# Substitutions in a minibinder against a MarR family regulator

The target was a MarR family transcriptional regulator from Bacillota.

Target sequence: MAEKQLEVLLRQFKELTRVYRDAVSHSGVSENVFWIWYSLILFDDEYSQQDLSNTWSLAKQTVNNIITQMVHNHYVILELVPDSRNRKIIRLTDRGRQYGASIVKPIFEAEKRVLQRIDPGELVACTTALTKFTSILKEEIDEG

Starting binder sequence: SEKLNKFKKKLFRIMRDSGGDPFDFFQKANKALQDFIEEVKDDDDDDDEDLREASLLNLVFFIIFLFQFFSK

Structure prediction before any mutation:
């Protein structure tokens, strides 16, 4: 019984990633480019290329290529951090914010519509259960 | 809202500091969600929409990190 429930859970995770992958494929940009835009628009915070590389588990060269293209298109600028050696912060221009928002907005709006159709308590219970599952699974793998 | 924006920024810091480990990220992100839930409960403004968005953000980031984990 428990092994069958785990199989169902893993299939649902794969299905969810497939749904997102399909949606992102209609965005007009590559998957890596999409998720970089997603984070820049969503979090509107001071990021470095290293932060993005760590966040998305992307090679530093991959992030650099993407950010360099965004600089070329006038979507972002790079600013040197005064207190950090060799760290440059990625800042959205107004042009970049407008373009990036257009890229990620369809998925943001779909997520908002999902929120209106799910009971808040059910959603909280889901994230809590996934957290417990993840924590216990990690512990059991580390012991075995 | 201001509380939601603060929560979003905390999620980013957790994601940045987790080094791409989806299990570490999600565990810390859920702790931040529980703290946000308690903060919202103490506020009389009733931020059910903010709670729903925060919970969805946690789930979305968990799925995105699982995507990186399962797709590689």
């Amino acid at each position: 019984m428990a092994e069958k429930q785990l199989e169902v859970l893993l299939r649902q995770f794969k299905e969810l990633t497939r749904v997102y992958r399909d949606a992102v494929s209609h965005s007009g940009v590559s998957e890596n480019v999409f998720w970089i835009w997603y984070s820049l628009i969503l979090f509107d915070d001071e990021y470095s290329q290293q932060d993005l590389s760590n966040t998305w588990s992307l090679a530093k060269q991959t992030v650099n290529n993407i950010i360099t293209q965004m600089v070329h298109n006038h979507y972002v600028i790079l600013e040197l951090v005064p207190d950090s050696r060799n760290r440059k912060i990625i800042r959205l221009t107004d042009r970049g914010r407008q373009y990036g928002a257009s890229i990620v907005k369809p998925i943001f709006e779909a997520e908002k519509r999902v929120l209106q159709r799910i009971d808040p308590g059910e959603l909280v219970a889901c994230t809590t259960a996934l957290t417990k599952f993840t924590s216990i699974l990690k512990e059991e793998i580390d012991e075995g | 809202s201001e509380k939601l924006n603060k929560f979003k920024k905390k999620l980013f810091r957790i994601m940045r500091d987790s080094g791409g480990d989806p299990f570490d990220f999600f565990q810390k992100a859920n702790k931040a969600l529980q703290d946000f839930i308690e903060e919202v409960k103490d506020d009389d403004d009733d931020d059910d929409e903010d709670l729903r968005e925060a919970s969805l953000l946690n789930l979305v980031f968990f799925i995105i990190f699982l995507f990186q984990f399962f797709s590689k």

All structures and binding outcomes described here were computed, not measured.

## 1. Positions 33 and 53

The first step changed the binder's leucine 33 to phenylalanine and glutamate 53 to arginine. The old residues had grazed the target's Thr127 and Leu115, respectively. Computed binding held about level, so the starting design remained the parent, the best so far. Phe33 lay against target Val124 and Arg53 found no lasting partner.

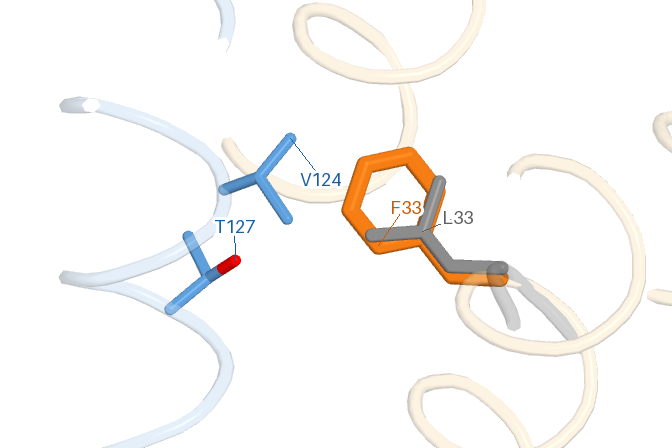
Leucine 33 to phenylalanine near target Val124 and Thr127, with the old side chain gray, the new orange and target residues blue. Only one of the repeated predictions is pictured each time, with dashes for its possible hydrogen bonds; the text follows the consensus of the predictions, so the two can differ.

## 2. Positions 37 and 67

Isoleucine 37, against target Val124, went to proline, and phenylalanine 67, against target Thr17 and Arg21, to leucine. The variant ranked about the same and was not kept. Pro37 lost its contact, apparently a dispensable one, while Leu67 retained both partners without a ring.

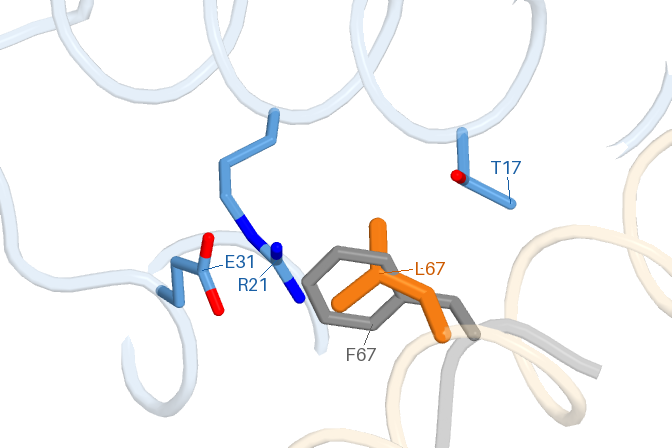
Phenylalanine 67 to leucine, with target Thr17, Arg21 and Glu31.

## 3. Positions 60 and 62

In helix 3, valine 60 went to proline and phenylalanine 62 to tryptophan. The valine had touched target Tyr20, the phenylalanine target Phe13 and Leu130. This design ranked worse and was dropped. Pro60 met target Tyr38, Leu42 and Phe43, while Trp62 kept the old contacts. Proline, lacking a backbone amide hydrogen, may have strained the helix, though tryptophan's bulk could also have mattered.

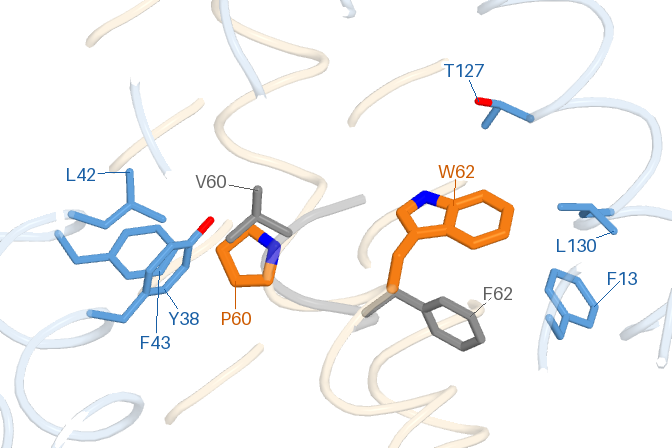
Valine 60 to proline and phenylalanine 62 to tryptophan, with the old binder overlaid on the new pose near target Phe13, Tyr38, Leu42, Phe43 and Leu130.

## 4. Positions 8 and 12

In helix 1, lysine 8 went to leucine and phenylalanine 12 to valine. The lysine had brushed target Leu42 and Phe43, and the ring had rested on target Phe43 and Tyr47. Computed binding went down, and the parent stayed. No reliable pose emerged, so lost aromatic packing was only a possible cause.

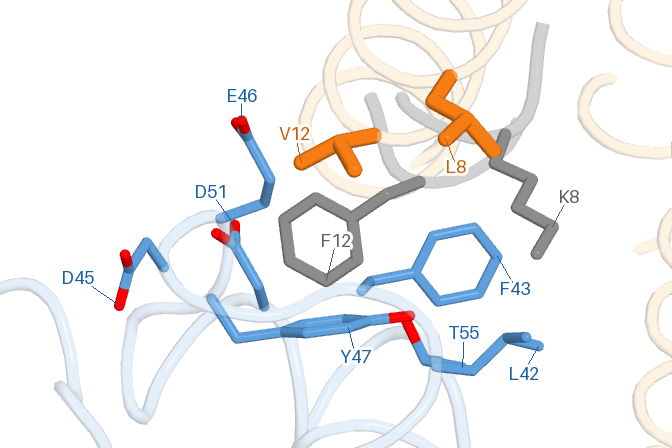
Lysine 8 to leucine and phenylalanine 12 to valine, near target Leu42, Phe43 and Tyr47.

## 5. Positions 20 and 62

Glycine 20, a loop residue sharing a backbone hydrogen bond with target Asn54, went to serine. Phenylalanine 62, against target Phe13 and Leu130, went to arginine. By the model, the variant was less likely to bind, and it was discarded. Its placement was uncertain, but a charge would plausibly suit those nonpolar neighbours poorly.

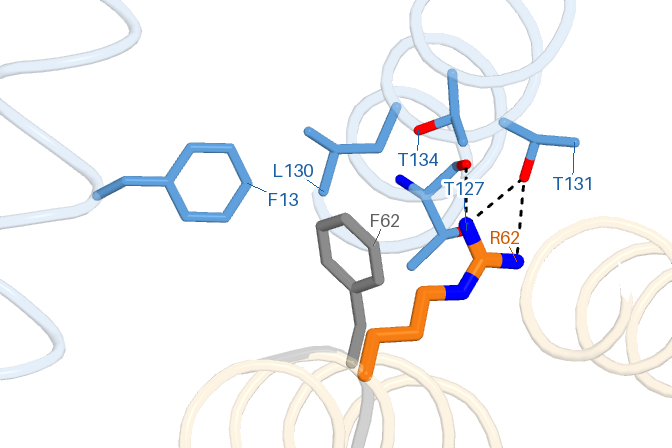
Phenylalanine 62 to arginine, near target Phe13 and Leu130.

## 6. Positions 23 and 59

Phenylalanine 23, on target Thr134, went to alanine, and leucine 59, lightly touching target Leu123 and Leu130, to lysine. The design ranked far worse and was dropped. With no dependable pose, the cause remained open, although a charge beside two leucines was a reasonable suspect.

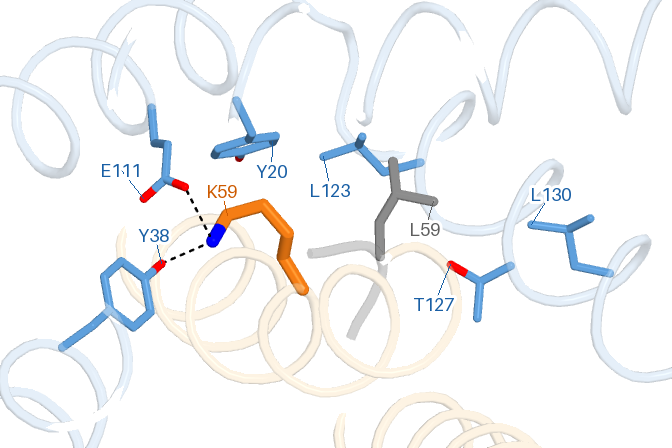
Leucine 59 to lysine, near target Leu123, Thr127 and Leu130.

## 7. Positions 8 and 65

Lysine 8, at the edge of target Leu42 and Phe43, went to aspartate, and phenylalanine 65, on target Thr55, to glutamine. Computed binding fell, leaving the parent in place. The complex could not be modelled confidently; either the reversed charge or the lost ring might have been responsible.

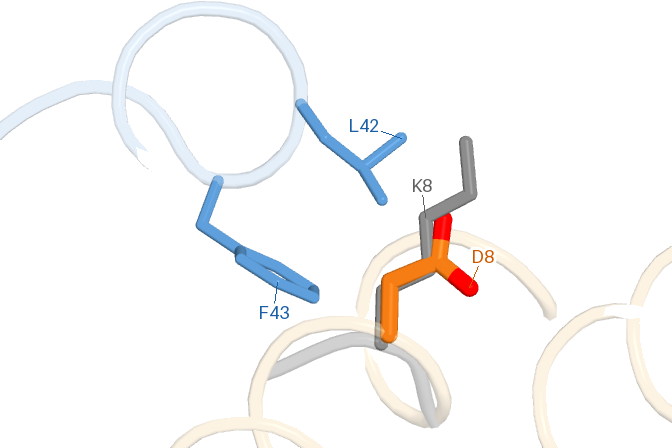
Lysine 8 to aspartate, beside target Leu42 and Phe43.

## 8. Positions 16 and 26

Arginine 16, touching target Asp51 near the like charge of target Arg87, went to leucine. Phenylalanine 26, on target Thr127, Leu130 and Thr131, went to glutamine. The ranking hardly moved, and neither was kept. Leu16 still touched Asp51, and Gln26 hydrogen-bonded to Thr131 and the Thr127 backbone, perhaps offsetting lost packing.

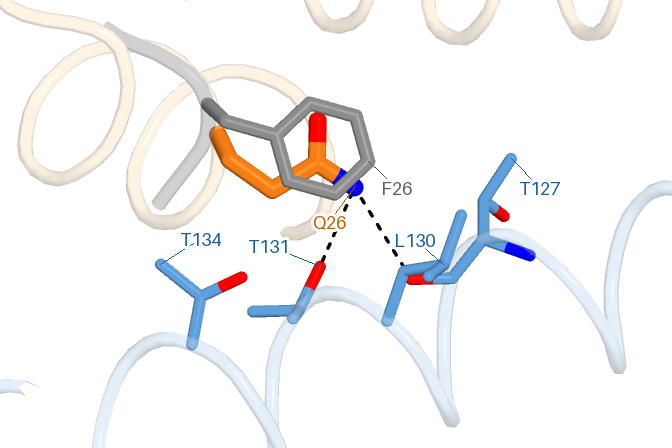
Phenylalanine 26 to glutamine, with target Thr127, Leu130 and Thr131.

## 9. Positions 53 and 66

Glutamate 53, grazing target Leu115, went to aspartate, and leucine 66, against target Phe13, to valine. The variant was about as likely to bind, by the model, so the parent stood. Asp53 remained marginal and the shorter Val66 lost its contact, suggesting that neither position was decisive.

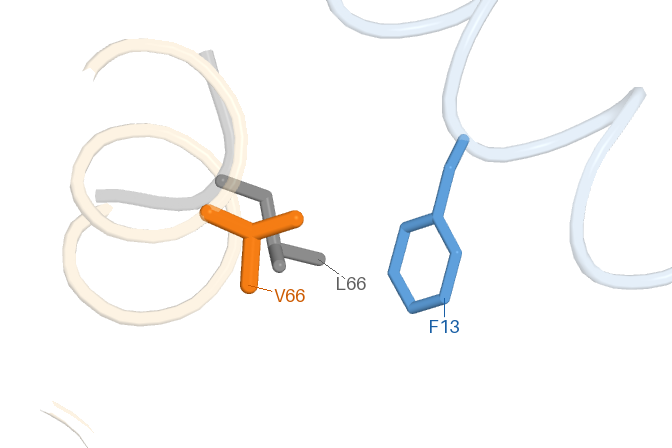
Leucine 66 to valine, beside target Phe13.

## 10. Positions 33 and 67

Leucine 33, just reaching target Thr127, went to serine, and phenylalanine 67, on target Thr17 and Arg21, to glutamine. Computed binding was essentially unchanged, as was the parent. Ser33 made no stable contact and Gln67 lay against target Trp35. Both positions seemed tolerant of varied chemistry.

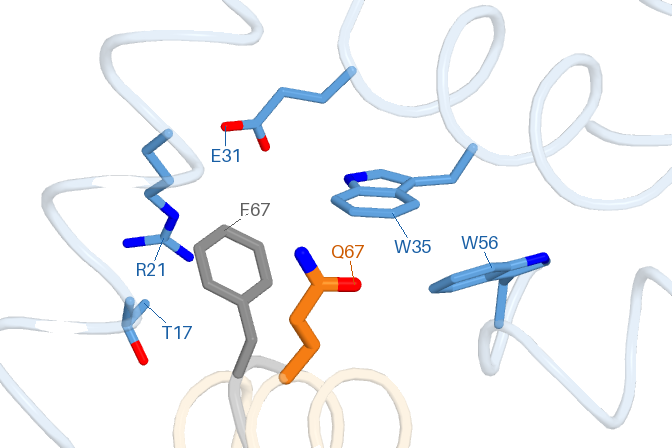
Phenylalanine 67 to glutamine, near target Thr17, Arg21 and Trp35.

## 11. Positions 8 and 20

Lysine 8, skimming target Leu42 and Phe43, went to glutamate, and glycine 20, backbone-bonded to target Asn54, to serine. The pair ranked worse and was set aside, yielding no trustworthy pose. Every variant altering either position had lost ground, hinting that the lysine or the loop's flexibility mattered, but neither was changed alone.

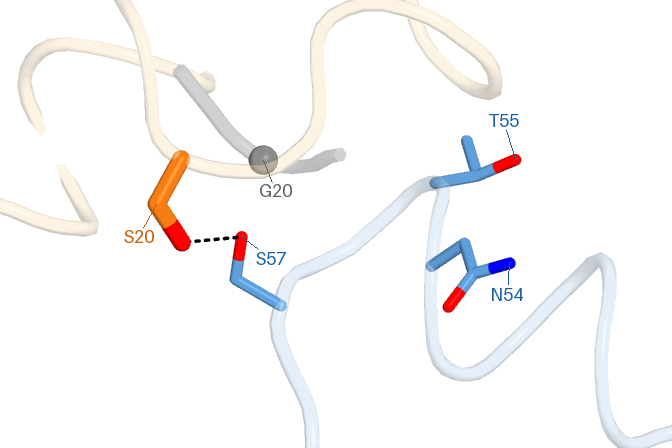
Glycine 20 to serine, with target Asn54, Thr55 and Ser57.

## 12. Positions 30 and 64

Asparagine 30, hydrogen-bonded from helix 2 to target Thr131, went to glutamine. Isoleucine 64, against target Trp35 and Trp56, went to histidine. Computed binding went up, and this design became the parent.

Gln30 hydrogen-bonded to target Thr127 and Thr128, its longer side chain probably reaching their hydroxyls more easily. His64 stayed against Trp56, and binder Arg16 gained a salt bridge with target Asp51. Neither substitution could be credited separately.

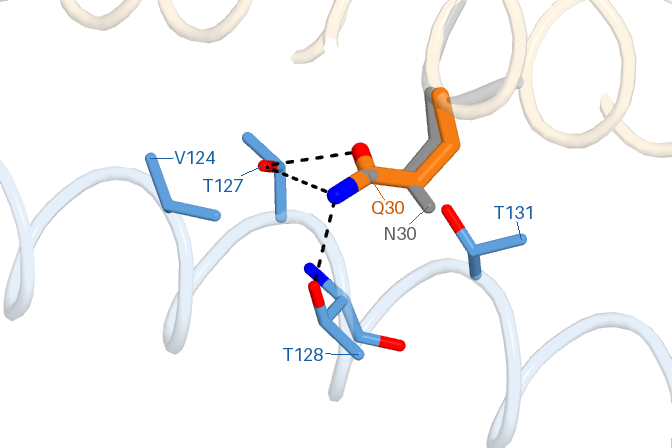
Asparagine 30 to glutamine, with target Thr127, Thr128 and Thr131.

## 13. Positions 23 and 68

Phenylalanine 23, now on target Ser135 and Lys138, went to aspartate, as did glutamine 68, which had brushed target Ser57. The variant ranked level with the parent and was not adopted. Asp23 kept both neighbours and formed a salt bridge with Lys138, possibly compensating for the ring. Asp68 stayed peripheral.

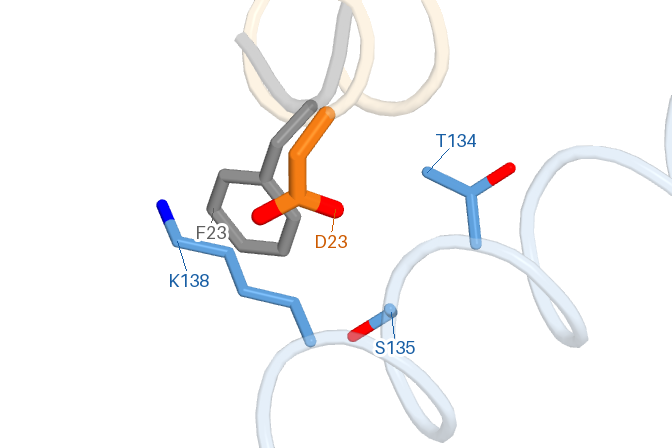
Phenylalanine 23 to aspartate, with target Thr134, Ser135 and Lys138.

## 14. Positions 23 and 59

Phenylalanine 23, against target Ser135 and Lys138, went to valine, and leucine 59, now on target Thr127, to phenylalanine. The model judged this design more likely to bind, making it the parent.

Val23 touched target Thr134 and Lys138, Phe59 spanned target Leu16, Leu123 and Thr127, and binder Gln27 gained a hydrogen bond to target Ser135. The ring may have filled the nonpolar patch more fully, though its effect was not isolated.

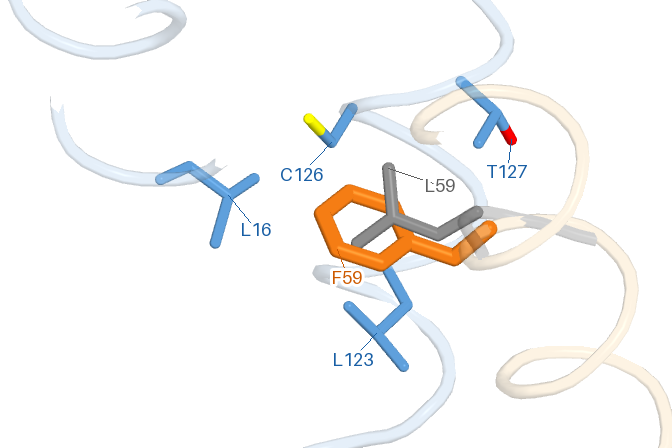
Leucine 59 to phenylalanine, among target Leu16, Leu123, Cys126 and Thr127.

## 15. Positions 12 and 62

Phenylalanine 12, on target Phe43, Tyr47 and Thr55, went to arginine, and phenylalanine 62, on target Thr127 and Leu130, to alanine. Computed binding dropped steeply, and both were discarded. Arg12 formed a salt bridge with target Asp45, but binder Arg16 lost its own and Ala62 scarcely reached Leu130. A new ion pair apparently could not make up for these losses.

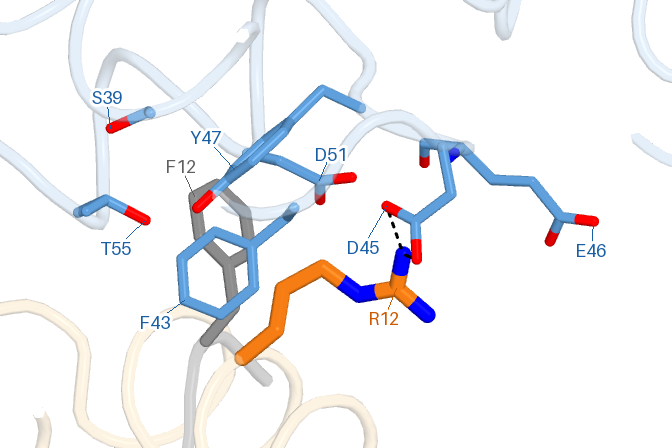
Phenylalanine 12 to arginine, near target Phe43, Asp45 and Tyr47.

## 16. Positions 23 and 62

Valine 23, on target Thr134 and Lys138, and phenylalanine 62, on target Thr127 and Leu130, both went to alanine. The variant ranked worse and was dropped. Both methyl groups made only glancing contact, and binder Gln27 and Gln30 lost hydrogen bonds to target Ser135 and Val124. Every replacement of Phe62 had accompanied a decline, suggesting a close fit for that ring.

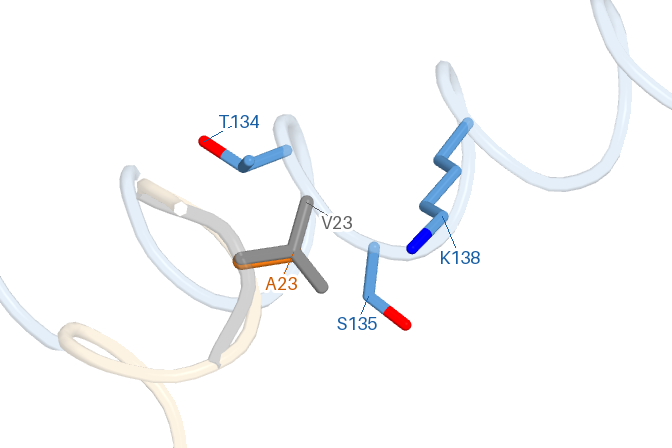
Valine 23 to alanine, with target Thr134, Ser135 and Lys138.

## 17. Positions 56 and 60

Leucine 56, against target Phe108, Glu111 and Leu115, went to glutamine, and valine 60, now against target Trp35 and Tyr38, to leucine. Computed binding rose, and both were kept. Gln56 retained Leu115, Leu60 met Glu111, and binder Phe59 gained contact with target Leu115 and Cys126. The substituted residues' own contacts did not explain the gain; better seating of Phe59 may have contributed.

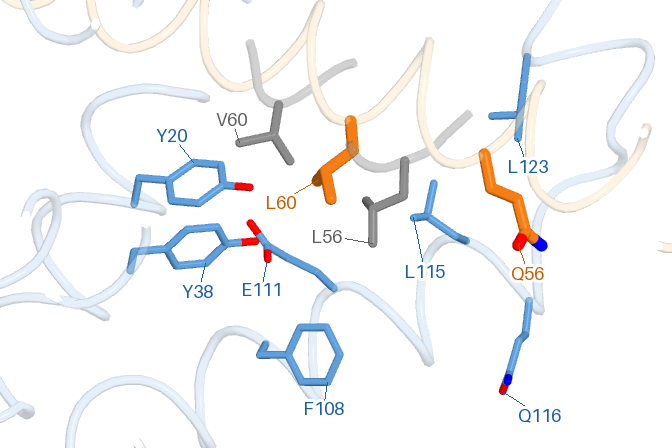
Leucine 56 to glutamine and valine 60 to leucine, near target Tyr38, Phe108, Glu111 and Leu115.

## The resulting design

Step 17 gave the best design, which ranked far better than the start and carried the new residues Val23, Gln30, Gln56, Phe59, Leu60 and His64.

Final sequence: SEKLNKFKKKLFRIMRDSGGDPVDFFQKAQKALQDFIEEVKDDDDDDDEDLREASQLNFLFFIHFLFQFFSK

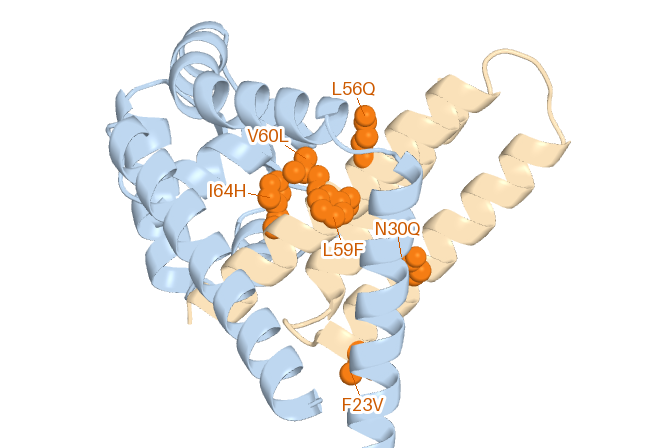
The final complex, with the target pale blue, the binder pale orange and side chains that differ from the start as orange spheres.

## What the predictions favored

In the confidently predicted final interface, helix 3 supplied much of the nonpolar packing. The predictions favored phenylalanine at binder positions 59 and 62, against the target's Leu115, Leu123, Cys126, Thr127 and Leu130. Nearby, binder Gln56 touched target Leu115, while Leu60 touched target Glu111 and His64 hydrogen-bonded to it. On helix 1, they favored keeping Lys8 and Phe12 beside target Phe43.

Polar target surfaces appeared to suit polar partners: binder Gln30 for target Thr127 and Thr128, and binder Gln27 for target Ser135. Binder positions 33, 53 and 67 tolerated change, and position 23 accepted phenylalanine, valine or aspartate.

The predictions disfavored variants that replaced binder Lys8, Phe12, Gly20 or Phe62, or that put alanine at 23, lysine at 59 or proline at 60. Because all substitutions came in pairs, each single-position preference remained an inference.